Engineer: The target is an adenine-specific methylase from Xuquatrovirus, possibly just one domain of it.

Target sequence: MKPFYASKTPKELRDCWGTPQWLIDRLSLEFDFAIDAAADEHNRKFPLYFKQGLGFNWADFCPEGKWVWNNPPFSFVDPWVDQWIQCSESDRGVVSIVNAQTGARWFHKALEACSEARFSIGRVAFIHPVTGKRVAGNNLGQVLFVFEPGKLGEKRIGTFKGTK

Starting binder, an 86-residue minibinder: MRESVIKQYKELKKEGLSEEEIEEILVNNIATALAVQEFVEKGIKNAFSSPNFKLPVKKPDEEVLKILEEAREEAKEIYKEIKKEI

Co-folded model of the target and the binder:
């Protein structure tokens, strides 16, 4: 069977950037991740993943005490923010990574609801979905949002290294 | 699970995805949910672990792979049943 990528425009593929493994390894020392909420079989960071997790009630599928990782499509983040909040209100933790789009309403919705926001020192080099090479997707730094059950709205501010 | 699947189907359809694309997404999501349940029930903690998880895996844990494969086959049947109601 031929890949079905030929039926999609390059624009759709630009939204499927991969998180570098070194960052996942570092975060996994802090957070007990169970599921990658938006991945495919080639870029998933965990054995268990949703291909498009938007619209699923993640707490129904994430074990108690476990966390969900989410690197959402960078051009369409808004509906995922609601999902992060809902999941944490249902007693499951979420860690997400986004570009620091401080002018967007969704960014401030996430910031106001989060337990912690960590701003990157430098830029994270994401993995291009077509070439497999690490590249920066734009000129913005990244933010890790942490949504911890029982601590929503604490809005603690920190930093993280965007490079290995 | 059933209600989440129907809800997601409707949203993906509204966004213009084909029936084949929607099926691929939802079968995968159902399979993931089934596998998580099995891993929890059997106490298989390494199925969730990172940083030790990397794909593709040359010699993955046979028990984890078997559970994932069985979950995918079951998910196909579950999706077929749910689809009858859409």

What is the site like?

Analyst: It is mostly loops, with aromatic and other nonpolar side chains among charged ones. Every structure and binding effect here is computed by a model, not measured. The starting binder has no reliable predicted placement.

Engineer: What does V5Y+I25A do?

Analyst: It scores below the start, which we keep. The swaps put an aromatic ring on the binder's first helix and shorten a side chain on its second. Neither design docks convincingly, so contacts cannot explain the drop.

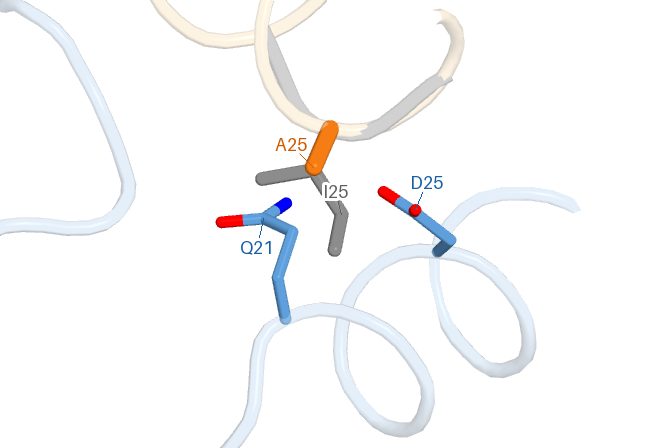
I25A near target Q21 and D25, with the old binder overlaid on the new pose, the old side chain gray, the new one orange and target residues blue. The close-ups each come from a single predicted structure, whose polar contacts are dashed; the text counts only contacts that most of the models share.

Engineer: And Q8F+A33G?

Analyst: This pair is predicted to boost binding greatly and becomes the best design so far. The binder now has a well-defined pose. F8, on its first helix, rests against target Q52, G55 and F56, while G33, on its second, grazes target F61. A flat ring plausibly suits that glycine and aromatic patch, and losing a methyl group may let the helix sit closer, but the two effects cannot be separated.

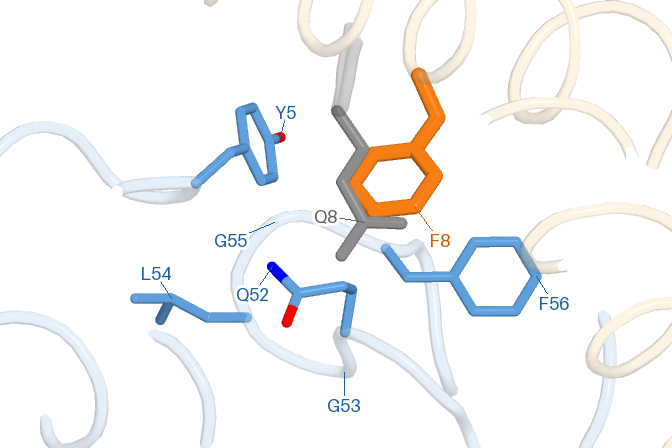
Q8F with target Q52, G55, F56 and their neighbors.

Engineer: With both carried forward, how does F48Y fare?

Analyst: It scores below the best design so far and is dropped. In a binder loop, F48 nestles among target I24, F33, I35, D36, F46 and W69. Tyrosine reaches only target P47, and binder L12 loses target Y5. The added hydroxyl may be hard to bury in that largely nonpolar pocket.

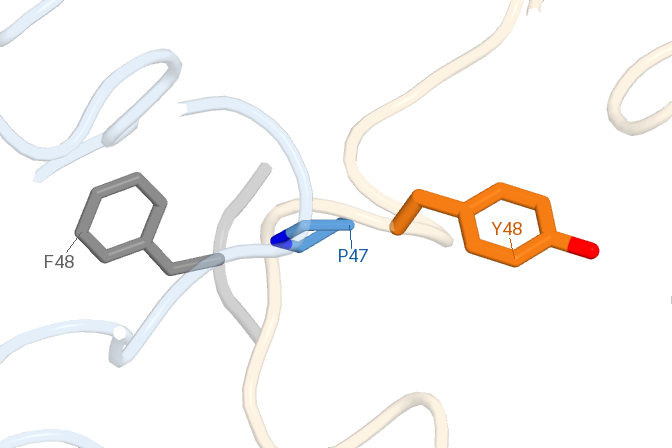
F48Y beside target P47, with the old binder overlaid on the new pose.

Engineer: What about N29S, on the second helix?

Analyst: Predicted binding diminishes sharply, and the pose becomes uncertain. Binder N29 lies against target F50 and F56 and hydrogen-bonds to the backbone of target K51. Serine is polar too, but probably too short to do both jobs.

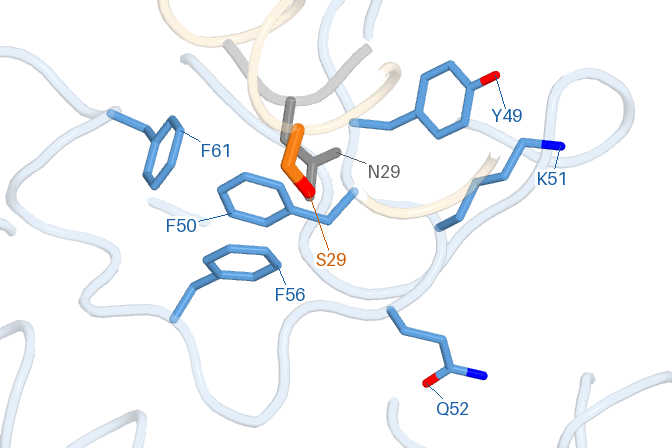
N29S among target F50, K51 and F56.

Engineer: Suppose we take S4K+F53I.

Analyst: That falls far below the best design so far, with no dependable pose. S4, on the binder's first helix, touches target N57 and hydrogen-bonds to target D60. Binder F53, in a loop, covers target F46, P47 and L48. Lysine may be too long despite the nearby acid, or isoleucine may poorly replace the ring.

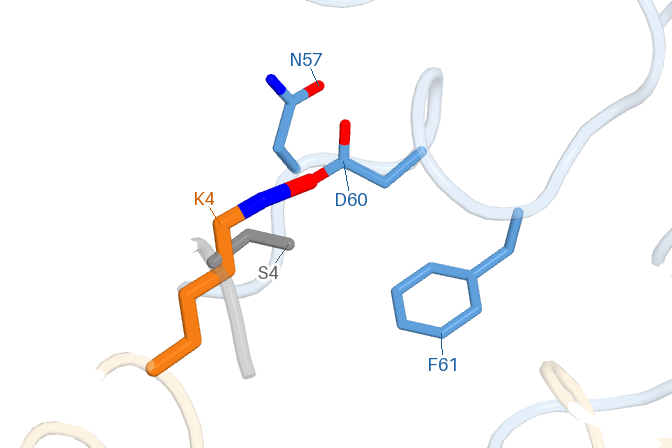
S4K near target N57, D60 and F61.

Engineer: How about S4L+A47W?

Analyst: The model predicts greatly diminished binding and no longer places the binder reliably. Leucine cannot make serine's hydrogen bond to target D60. In the binder loop, A47 only brushes target D32, F33 and F46, and tryptophan adds much bulk there. Either swap could be responsible.

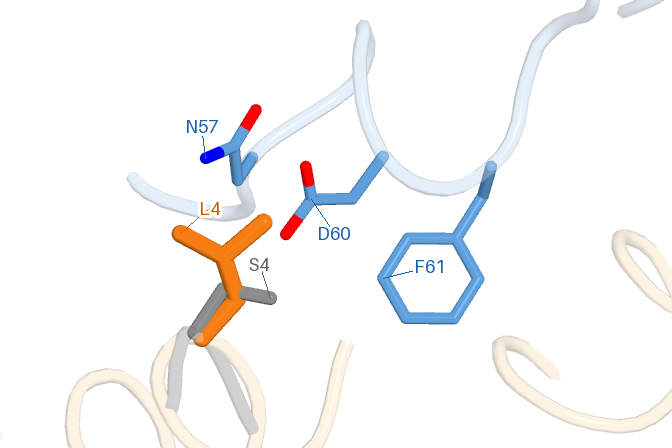
S4L near target N57, D60 and F61, with the variant overlaid on the earlier pose.

Engineer: What happens with N29Y?

Analyst: It scores far below the best design so far, and the docking is unresolved. A ring might seem suited to target F50 and F56, but it replaces the amide that bonds to the target K51 backbone. Since smaller serine also fares badly, asparagine's size and bonding geometry both appear to matter.

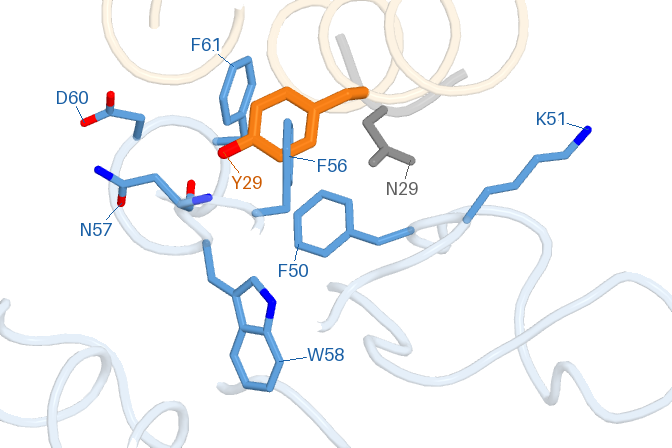
N29Y near target F50, K51 and F56, with the variant overlaid on the earlier pose.

Engineer: And N28Q, one position earlier?

Analyst: A large drop in binding is predicted. Binder N28 hydrogen-bonds to the backbone of target Y49 and leans on target K51. Glutamine keeps that bond and adds contact with Y49, but leaves K51, and the pose shifts. Binder L17 gains target Y5 and binder F48 gains target P63. However, binder M1 loses target F61, and the hydrogen bonds from binder S4 and N29 disappear. One extra methylene seems to cost more elsewhere than it gains locally.

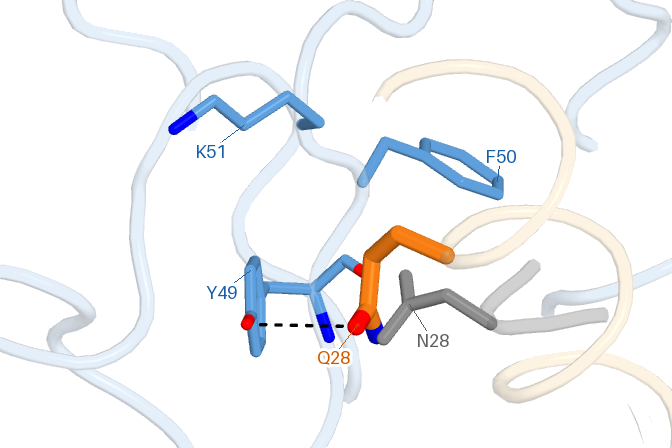
N28Q with target Y49, F50 and K51.

Engineer: What does F8E+N28L give?

Analyst: It lands far below the best design so far, without a trustworthy pose. Glutamate puts a charge where the binder's ring meets target G55 and F56, and leucine's side chain cannot bond to the target Y49 backbone. Both are plausible causes.

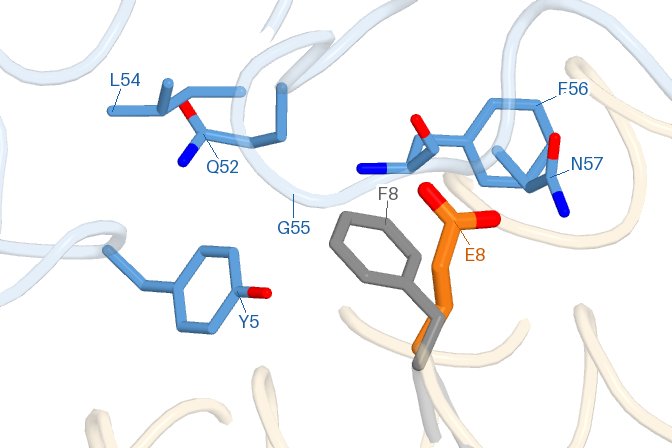
F8E near target Q52, G55 and F56, with the variant overlaid on the earlier pose.

Engineer: And F8L+G33L?

Analyst: These swaps are predicted to diminish binding heavily, leaving the placement uncertain. Leucine keeps binder position 8 nonpolar but lacks a flat face for target G55 and F56. At binder position 33, it may crowd target F61, which even glycine reaches. This step cannot tell those explanations apart.

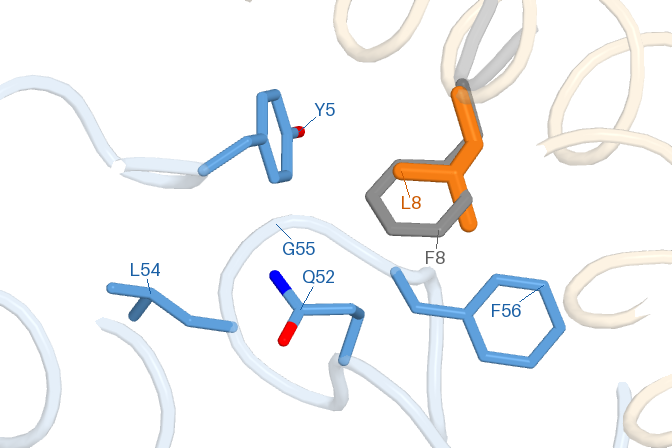
F8L near target Q52, G55 and F56, with the variant overlaid on the earlier pose.

Engineer: How does N29D+A47V compare?

Analyst: It scores far below the best design so far, and no clear pose emerges. Aspartate matches asparagine's shape but lacks its hydrogen-bond donor and brings a charge beside target F50 and F56. That fits the other results at binder position 29, though the branched valine in the loop may contribute.

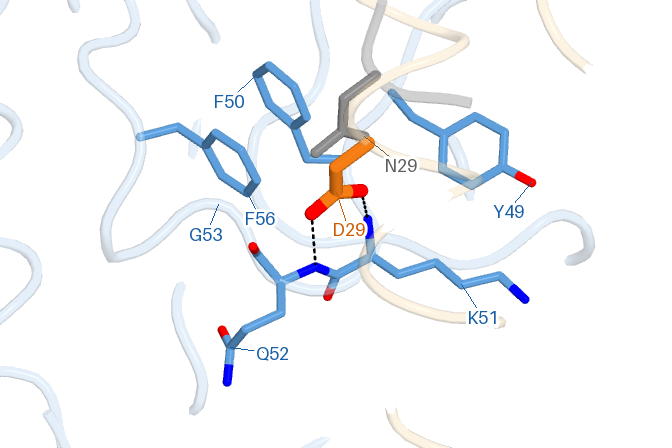
N29D among target F50, K51 and F56.

Engineer: What about I25L+S49Q?

Analyst: Predicted binding is much diminished, so the best design so far stays. On the binder's second helix, leucine touches target K51 and Q52 just as isoleucine does. In the loop, binder position 49 trades faint contact with target D25 and S28 for faint contact with target F46. Binder F48 loses target F46, and binder L55 loses target P47. The loop may be disturbed, but these changes hardly explain so large a drop.

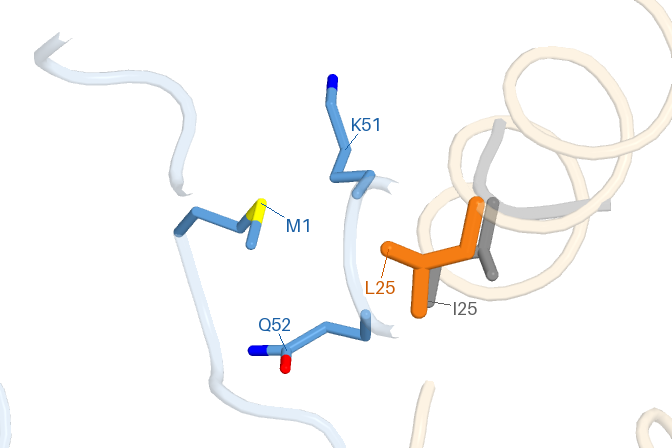
I25L with target M1, K51 and Q52.

Engineer: How do N28H+V36A do together?

Analyst: They are predicted to boost binding, and both are carried forward. Binder H28 retains the bond to the target Y49 backbone and, unlike glutamine, the contact with target K51, while its ring also lies against Y49. Farther along that helix, A36 keeps target I35 and P63 but gives up target L48. Binder V40 gains target K66, and binder L55 loses target P47. Added ring packing or a closer helix could explain the gain, and neither swap is isolated.

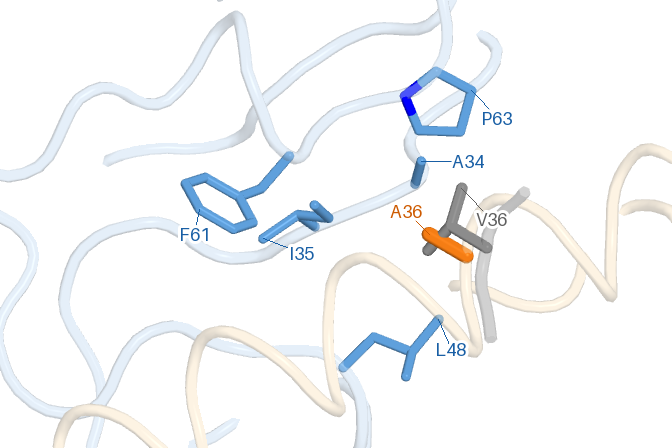
V36A near target I35, L48 and P63.

Engineer: On that background, what does A47R do?

Analyst: It scores above the previous design and becomes the best design so far. Arginine itself only skims target P47, where alanine skims target F46. The pose shifts, though. Binder K45 forms a salt bridge with target D32, and binder N46 hydrogen-bonds to the backbone of target F33 and A34, while binder V5 loses target F61. The benefit is probably indirect, through a repositioned loop.

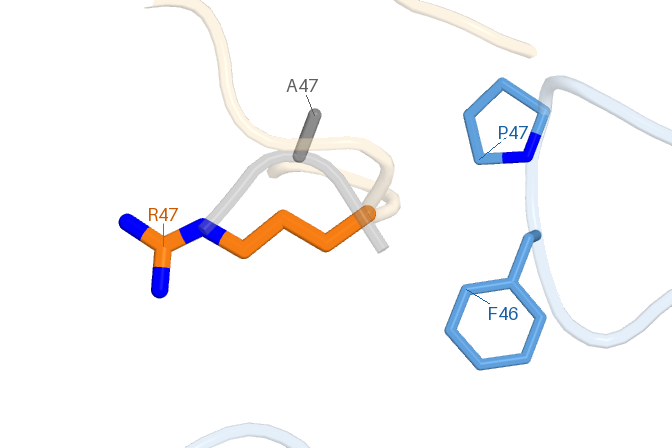
A47R beside target F46 and P47.

Engineer: And L12I+F48Y from there?

Analyst: The pair scores about level with the best design so far and is not kept. Position 12, on the binder's first helix, has no persistent target contact with either side chain. Binder F48 now lies along target R44, K45, F46 and P47. Tyrosine keeps the latter three contacts and hydrogen-bonds to target R44. This more polar setting may tolerate a hydroxyl better than the earlier pocket, although L12I could mask an effect.

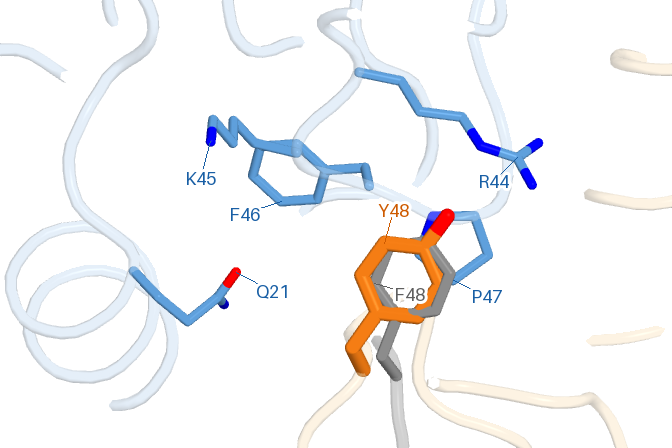
F48Y with target R44, K45, F46 and P47.

Engineer: Which design comes out best overall?

Analyst: The one carrying Q8F+N28H+A33G+V36A+A47R. It scores far above the start and has a confidently predicted interface.

Final sequence: MRESVIKFYKELKKEGLSEEEIEEILVHNIATGLAAQEFVEKGIKNRFSSPNFKLPVKKPDEEVLKILEEAREEAKEIYKEIKKEI

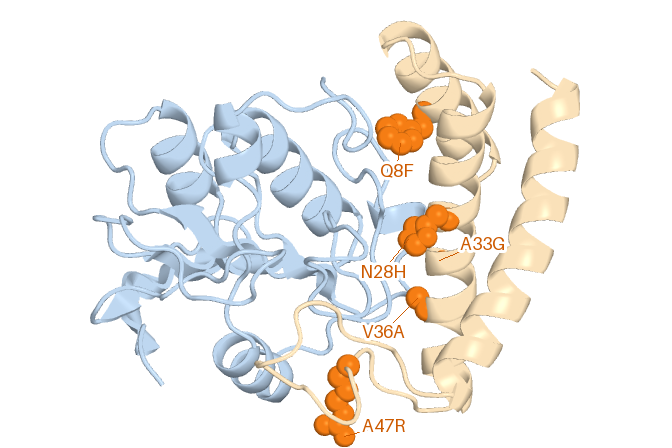
The whole final complex, with the target pale blue, the binder pale orange and side chains that differ from the start as orange spheres.

Engineer: So what does this target want from a binder?

Analyst: The predictions favor a helix laid along target residues 48 to 51, combining backbone hydrogen bonds with packing. Asparagine at binder position 29 has the clearest support. Binder H28 and T32 bond to the target Y49 backbone, and binder E24 pairs with target K51. The favored designs also have small residues at binder positions 33 and 36, an aromatic ring at 8 against target G55 and F56, and serine at 4 for target N57 and D60, though those preferences rest on paired swaps.

In the binder loop, the predictions favor arginine at 47, with K45 pairing with target D32, N46 bonding to target backbone, and an aromatic ring at 48 against target F46 and P47. They argue against replacing binder N29, lengthening position 28 to glutamine, or adding a hydroxyl at 48 when that ring sits in a nonpolar pocket.